Replacements in a minibinder against a DUF493 domain-containing protein

Target, a DUF493 domain-containing protein from an unclassified bacterium: MTMAASKNQKPTIEYPCPWAFKVIGREEAAVCRAIDQCLADCLADGADGAGGGAERGARITVGRTSSGGKYVSVNLELRVDSEQERNALFQALANRPEVRIVI

Starting minibinder, 92 residues: QRNFSRRYLRFRLIKQAARAAVDRFLENDGDDDESFAEVLREIYQIAAENLPGPDANRRLYRRLARQAEQLLELHDLKVLPELELRKQWLDQ

A model of the two together, with the target as the first chain:
């Protein structure tokens, strides 16, 4: 048996690239608003203005609702320009109280 | 033989598998909190597949749990800190 005690290595991804987040929460409208706020907070600061999600081609598509209606999925697809931008967006989504999982 | 990064291919497979687990939960009957927690356990198991082998003692289990959290973060997956799965794994 061979074990390696090394740091985890990140995937190599070339930017800009298309990215998809699947966002799970309890209420569709609340999740969608949370996504919009995260896009505004994380993208296109400064010269590009407050419309950063639109400039990245962000598309929000409602997915499935669970059998009892307690959970809903909402898909976010957009172009991300860097790993820093992707991670900032991931963390902002993950920190929202409306969001149970981000994938 | 392929020249693509094996870590990138593995990342894609892990993300696809985690998304499939969520999709199965959404499609199945039952959406109580226990069923949701089982999805989180499955996502943890998928991430943990990239950890060292299964012959770990108790200290290695704690290292495996932390590595699974790091892999989930690296693959844009989140498990809330207060989730029962994480506490149970780390405490025992």
């Amino acid at each position: 048996m061979t074990m390696a005690a090394s740091k985890n290595q990140k995937p190599t991804i070339e930017y800009p690239c298309p990215w998809a987040f699947k966002v799970i929460g309890r209420e569709e409208a609340a999740v969608c608003r949370a996504i919009d706020q995260c896009l505004a907070d994380c993208l296109a600061d400064g010269a590009d203005g407050a419309g950063g999600g639109a400039e990245r081609g962000a598309r929000i598509t409602v997915g499935r609702t669970s059998s009892g209606g307690k959970y809903v999925s909402v898909n976010l697809e957009l172009r991300v320009d860097s790993e820093q931008e992707r991670n900032a967006l991931f963390q902002a989504l993950a920190n929202r109280p409306e969001v149970r999982i981000v994938i | 033989q392929r020249n693509f990064s094996r870590r990138y291919l593995r990342f894609r497979l892990i993300k696809q598998a985690a998304r499939a687990a969520v999709d199965r939960f959404l499609e199945n009957d039952g959406d109580d909190d226990e069923s949701f927690a089982e999805v989180l356990r499955e996502i943890y198991q998928i991430a943990a597949e990239n950890l060292p082998g299964p012959d770990a003692n108790r200290r290695l289990y704690r290292r495996l749990a932390r590595q699974a959290e790091q892999l989930l973060e690296l693959h844009d997956l989140k498990v809330l800190p207060e989730l029962e799965l994480r506490k149970q794994w780390l405490d025992q």

In the starting complex, binder helix 1 lay across target strand residues Trp19, Lys22, Ile24 and Ile103. The binder loop that followed met the target's Ser66–Lys70 loop, and helix 2 rested on target Tyr71, Arg100 and Ile101. All structures and binding effects here were model predictions, and experiments might show otherwise. Each mutant was made from the running best and compared with it.

(1) P52W, in a binder loop, was predicted to impair binding. Pro52 had made no lasting contact with the target, and the mutant could not be placed with confidence, so the contacts offered no explanation. Proline restricts the backbone, and its loss may have unsettled the loop. The starting design remained the running best.

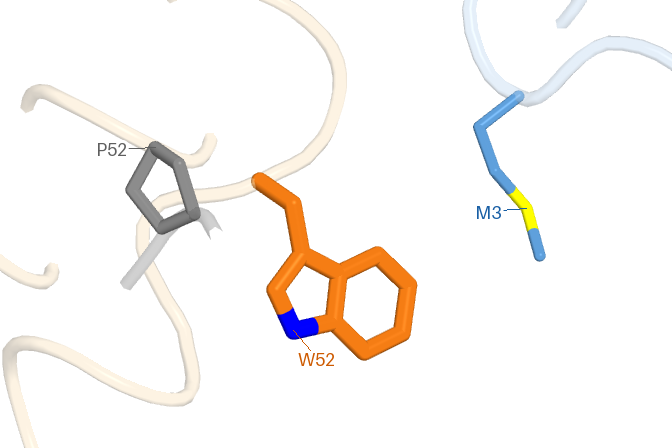
P52W near target Met3, with the old side chain in gray, the new one in orange and target residues in blue. Dashes in these pictures mark polar contacts in a single prediction; the text goes by what most predictions agree on, which may be fewer bonds.

(2) L71Q, in helix 3, was predicted to improve binding greatly. Leu71 had not engaged the target, whereas Gln71 lay against target Arg100 in a shifted pose. Binder Arg63 and His75 gained hydrogen bonds to target Gln91 and Arg100, respectively, and binder Gln67 settled against target Val102, while binder Asp33 lost its salt bridge to target Arg26. An amide probably suited the polar surroundings of Arg100 better than leucine, helping helix 3 to dock. This mutant became the running best.

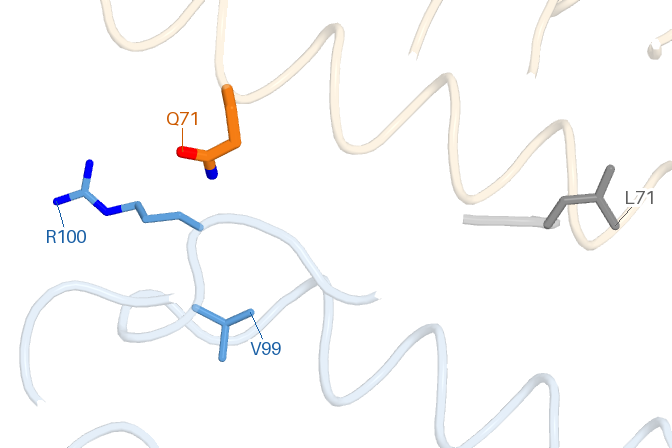
L71Q with target Val99 and Arg100, the old binder superposed on the new pose.

(3) Together, L60A and H75R in helix 3 were predicted to impair binding. Leu60 had rested on target Trp19, Arg86 and Phe90, a patch that the small alanine no longer reached. Arg75 only grazed target Arg100, to which His75 had been hydrogen-bonded, and the pose moved. Lost nonpolar contact and repulsion between the arginines were both plausible causes, and neither replacement was kept.

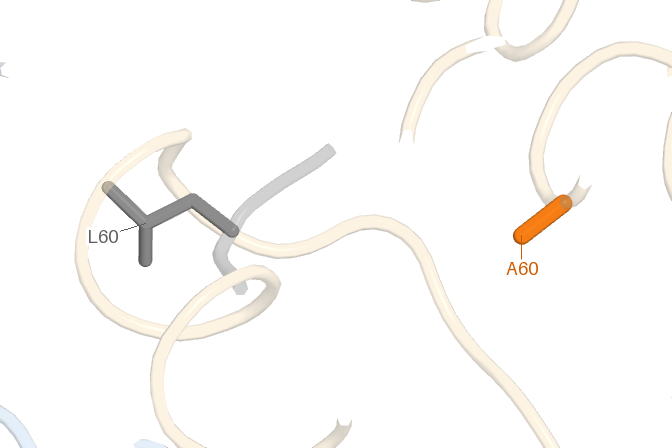
L60A, the old binder superposed on the new pose, with no target residue near enough to draw.

(4) Combining R7Y and L26H in helix 1 was predicted to impair binding severely. Arg7 had hydrogen-bonded to the backbone of target Asn8 and touched Gln9 and Thr12, while binder Leu26 had lain against target Arg64 and Ser66. No reliable pose emerged for the mutant. The more polar histidine may have fitted poorly in place of leucine, but its effect could not be separated from that of Tyr7. Both were discarded.

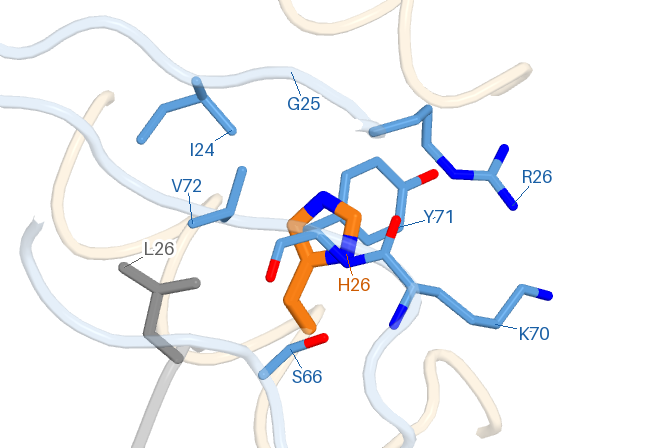
L26H with target Ile24, Ser66 and Tyr71 among the residues drawn, the mutant superposed on the earlier pose.

(5) L26M in helix 1 with L64R in helix 3 was predicted to impair binding strongly. Met26 retained the leucine's contacts and also reached target Thr65, Tyr71, Val72 and Ser73. Binder Leu64 had lightly touched target Phe90 and Ile101–Ile103, but Arg64 in its place held no contact. The pose shifted, and binder Phe36 and Ile43 left target Ile24 and Ile101, respectively. A charge beside that nonpolar patch was a likely liability, although the longer reach of methionine may also have displaced the binder. The pair was dropped.

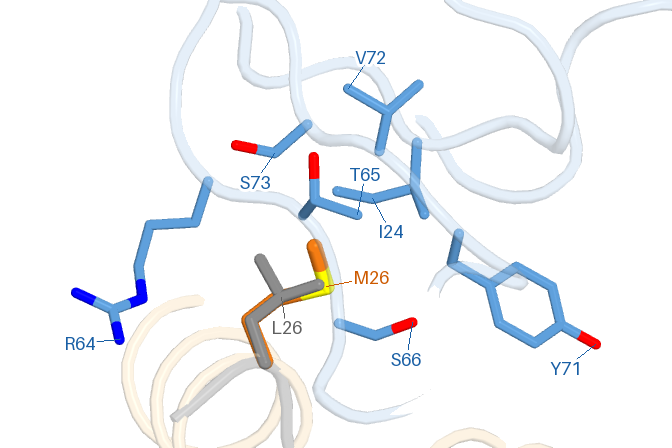
L26M with target Arg64, Thr65, Ser66, Tyr71, Val72 and Ser73 among the residues drawn.

(6) The helix 1 pair Y8L and F25W was predicted to impair binding substantially. Leu8 kept the tyrosine's contact with target Ile13 but not with Thr12, and Trp25 lay on target Tyr71 as Phe25 had. Elsewhere, binder Asp31 no longer leaned on target Ser66, Leu40 left target Ile101, and His75 lost its hydrogen bond to target Arg100. The larger indole or the smaller leucine may have disturbed the seating of the binder. The running best was unchanged.

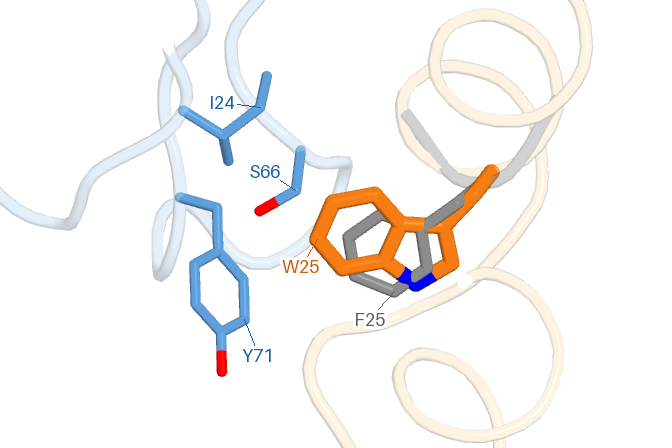
F25W with target Ile24, Ser66 and Tyr71.

(7) F4Y, near the N-terminus, and L60F, in helix 3, were jointly predicted to improve binding. Tyr4 brushed target Thr12, whereas Phe4 had made no lasting contact. Phe60 rested on target Phe90 alone, giving up the leucine's contacts with Trp19 and Arg86. Binder Arg19 gained a hydrogen bond to the backbone of target Ile103, while binder Val22 and Leu40 lost contact with target Ile103 and Ile101, respectively. Pairing of aromatic rings could have explained the gain, though neither replacement was tried alone. Both entered the running best.

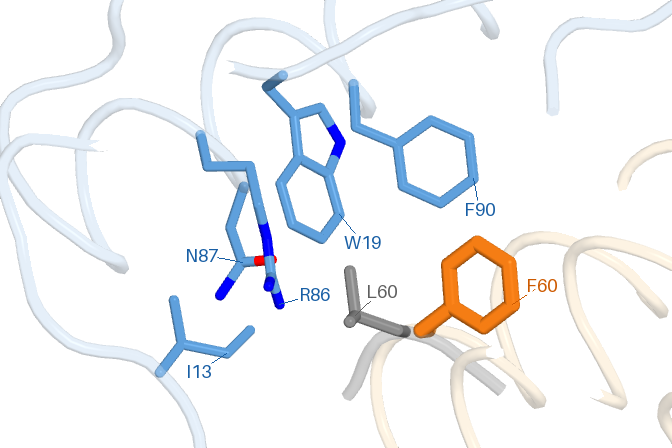
L60F with target Ile13, Trp19, Arg86, Asn87 and Phe90.

(8) R63Q, in helix 3, left predicted binding essentially unchanged. Arg63 had lain along target Phe90 and Gln91, hydrogen-bonding to Gln91 and to the backbone of Asn87. Gln63 preserved only the Phe90 contact, which suggested that those hydrogen bonds added little, perhaps because water could satisfy the same groups. Arg63 was retained.

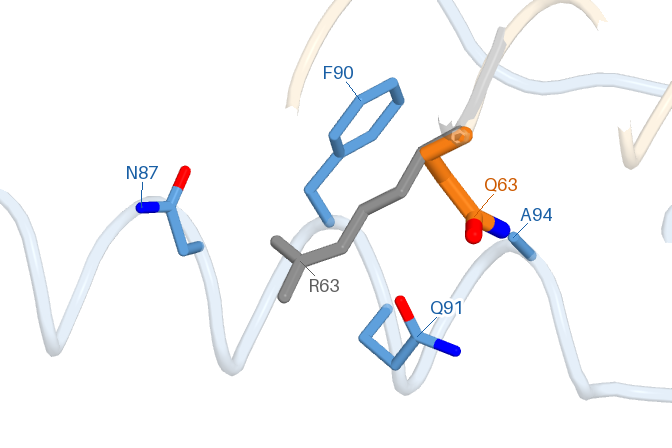
R63Q with target Asn87, Phe90, Gln91 and Ala94.

(9) R7P in helix 1 with H75L in helix 3 was predicted to improve binding. By this stage Arg7 had no persistent target contact, and His75 only skimmed target Tyr71 and Arg100. Neither new residue engaged the target, but binder Gln71 gained a hydrogen bond to the backbone of target Arg100. The benefit was probably indirect: proline can be accommodated near the start of a helix, and leucine favors helices more than histidine does. Their separate shares were unknown, and both were carried forward.

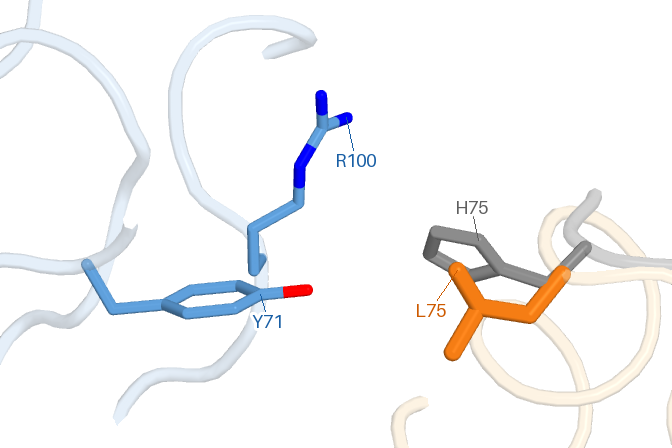
H75L with target Tyr71 and Arg100.

(10) F60D, in helix 3, was predicted to impair binding severely. Phe60 had lain against target Phe90, and with aspartate there the binder had no dependable pose. A short, charged side chain was presumably a poor partner for the aromatic ring and costly to strip of water. Phe60 stayed in the running best.

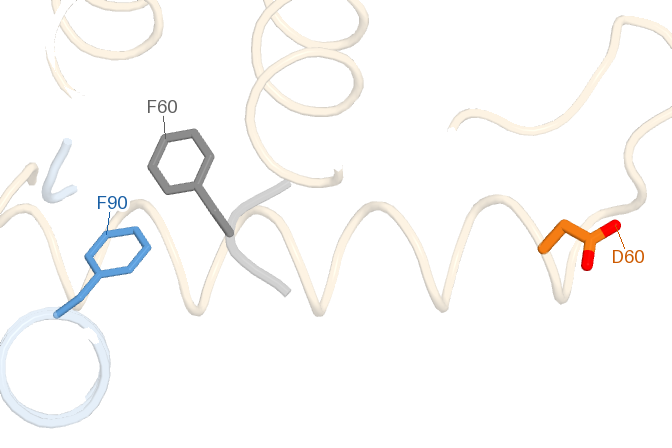
F60D with target Phe90, the mutant superposed on the earlier pose.

(11) K15R in helix 1, combined with F60D, was predicted to impair binding sharply. Arg15 kept the lysine's contact with target Trp19 and its hydrogen bond to the Ala20 backbone, adding contact and a backbone hydrogen bond with Ile103. In a shifted pose, Asp60 formed a salt bridge with target Arg86 instead of resting on Phe90. These new interactions apparently failed to make up for the lost phenylalanine, and the mutant was set aside.

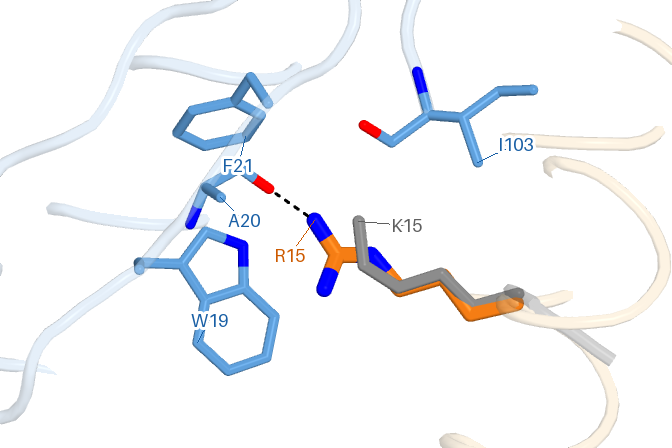
K15R with target Trp19, Ala20, Phe21 and Ile103.

(12) Q67E, in helix 3, was predicted to impair binding. Like Gln67, Glu67 sat against target Ala94, Ile101 and Val102 and hydrogen-bonded to the Val102 backbone. Binder Arg63 left target Gln91, while binder Leu40 regained target Ile101. With the local contacts unchanged, the likely cost was a negative charge held among nonpolar side chains. The glutamine was kept.

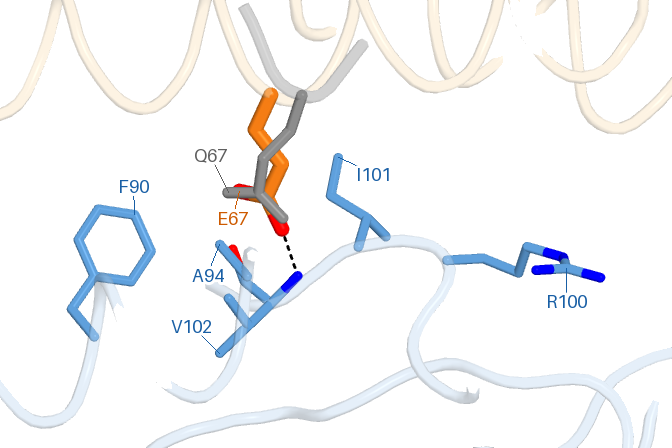
Q67E with target Phe90, Ala94, Arg100, Ile101 and Val102.

(13) For K15R in helix 1 with V39F in helix 2, the prediction was strongly impaired binding. Arg15 reproduced the lysine's contacts with target Trp19 and Ala20. Val39 had not engaged the target, and Phe39 only grazed target Ile101. The pose shifted: binder Glu27 gained a salt bridge to target Arg64, but Ile43 left target Ile101 and Arg19 lost its hydrogen bond to target Ile103. Crowding by the new ring was plausible, although K15R was never tried alone and could not be cleared. Neither was adopted.

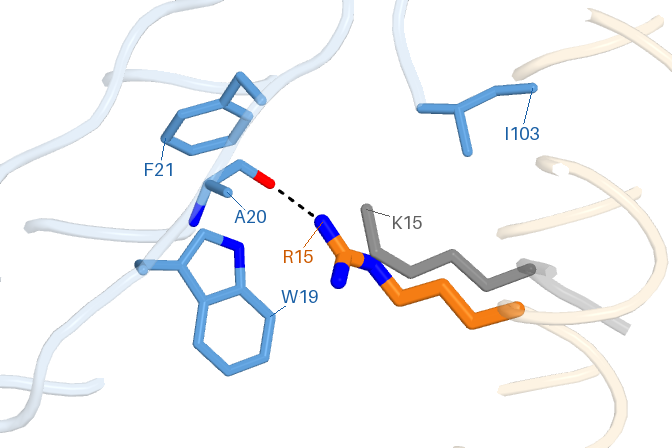
K15R with target Trp19, Ala20, Phe21 and Ile103.

(14) F11L and E27A, both in helix 1, made little difference to predicted binding. Leu11 stayed on target Trp19 but lost the phenylalanine's contact with Ile13, and Ala27 scarcely reached target Arg64, against which Glu27 had lain. Binder Arg19 also lost its hydrogen bond to the backbone of target Ile103. These contacts seemed dispensable, but with no gain the running best stood.

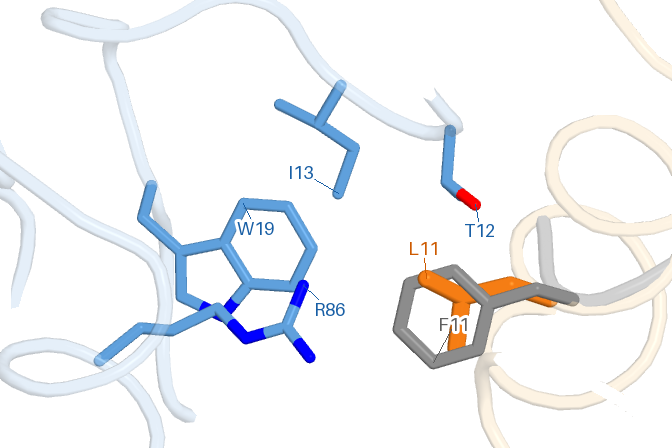
F11L with target Thr12, Ile13, Trp19 and Arg86.

(15) I43F, in helix 2, was predicted to impair binding greatly. Ile43 had rested against target Ile101, whereas Phe43 made no lasting target contact and the binder adopted a different pose. Both side chains were nonpolar, so shape was the probable issue, with the rigid ring too large for the space that isoleucine had filled. Ile43 was retained.

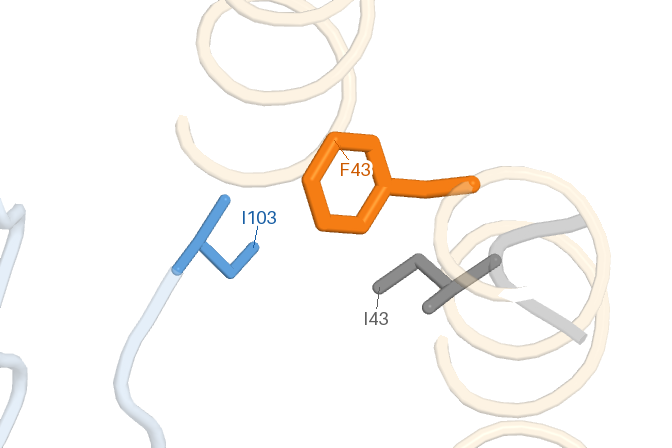
I43F with target Ile103, the old binder superposed on the new pose.

(16) F60D with R63Q, both in helix 3, was predicted to impair binding severely. Phe60 had contacted target Phe90, and Arg63 both Phe90 and Gln91; the mutant yielded no trustworthy pose. Since R63Q had been neutral in an earlier background and F60D alone had given the same result, the aspartate was the probable cause. The pair was not kept.

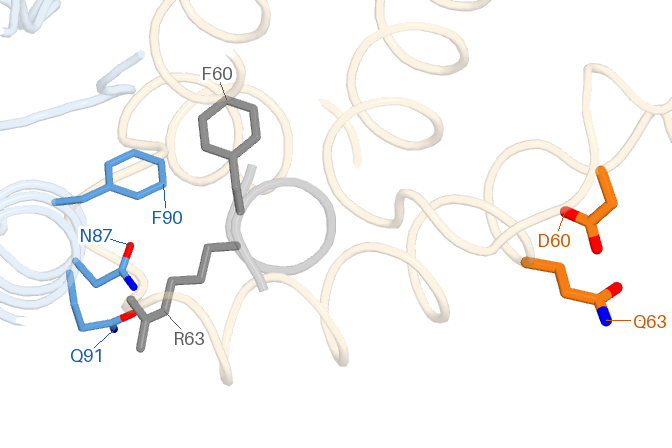
R63Q and F60D with target Asn87, Phe90 and Gln91, the mutant superposed on the earlier pose.

(17) A56E, in the loop before helix 3, had no appreciable effect on predicted binding. Ala56 had not engaged the target, and Glu56 merely brushed target Glu83. The position probably lay far enough outside the interface to tolerate a like charge. The running best kept its alanine.

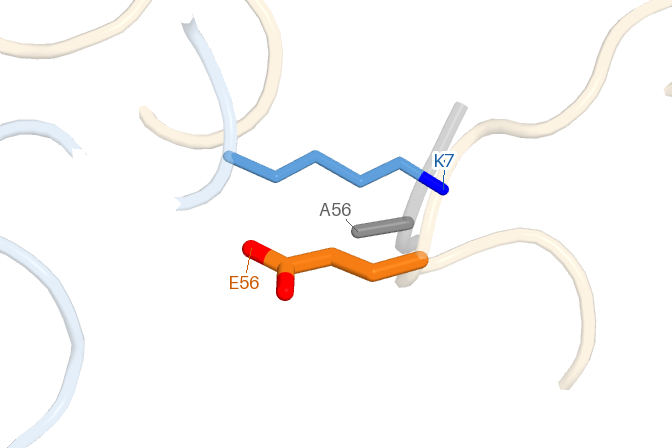
A56E with target Lys7.

The best design overall was mutant 9, which carried F4Y, R7P, L60F, L71Q and H75L. It had a confidently modelled interface and was predicted to bind far better than the starting design.

Final minibinder: QRNYSRPYLRFRLIKQAARAAVDRFLENDGDDDESFAEVLREIYQIAAENLPGPDANRRFYRRLARQAEQQLELLDLKVLPELELRKQWLDQ

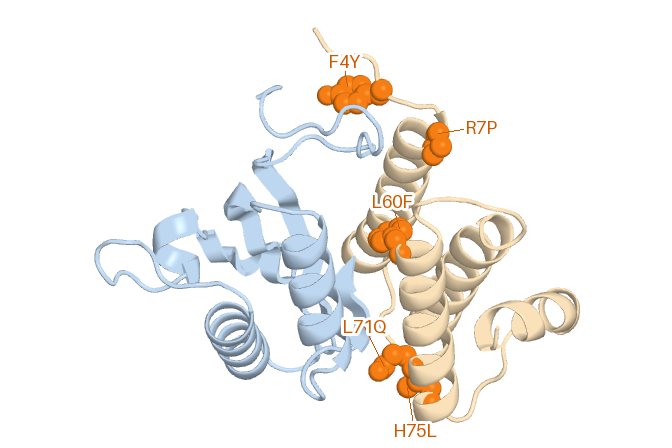
The whole final complex, with the target in pale blue, the binder in pale orange and side chains that differ from the start as orange spheres.

The predictions favored a binder that added helix 3 contacts to those of helices 1 and 2. On helix 3, they favored a large nonpolar residue, preferably phenylalanine, at position 60 against target Phe90, a neutral amide at 67 beside target Val102, and glutamine at 71 against target Arg100. On helix 2, they favored isoleucine over phenylalanine at 43, against target Ile101. The final interface also used binder Tyr8, Lys15, Phe25 and Leu26, which were changed only in unfavorable pairs, and the untested Asp23, Asp31, Asp33 and Phe36, which met target Lys22, the Ser66–Lys70 loop, Tyr71 and Ile24. Binder positions 11, 27, 56 and 63 tolerated the replacements tried.

The predictions argued against acidic residues at binder positions 60 and 67, aromatic bulk at 43 and tryptophan in place of Pro52, and less certainly against phenylalanine at 39 or arginine at 64. Overall, they favored well-fitting, uncharged side chains against the target's nonpolar Phe90 and Ile101–Ile103 surface, and a new salt bridge did not compensate for losing that fit.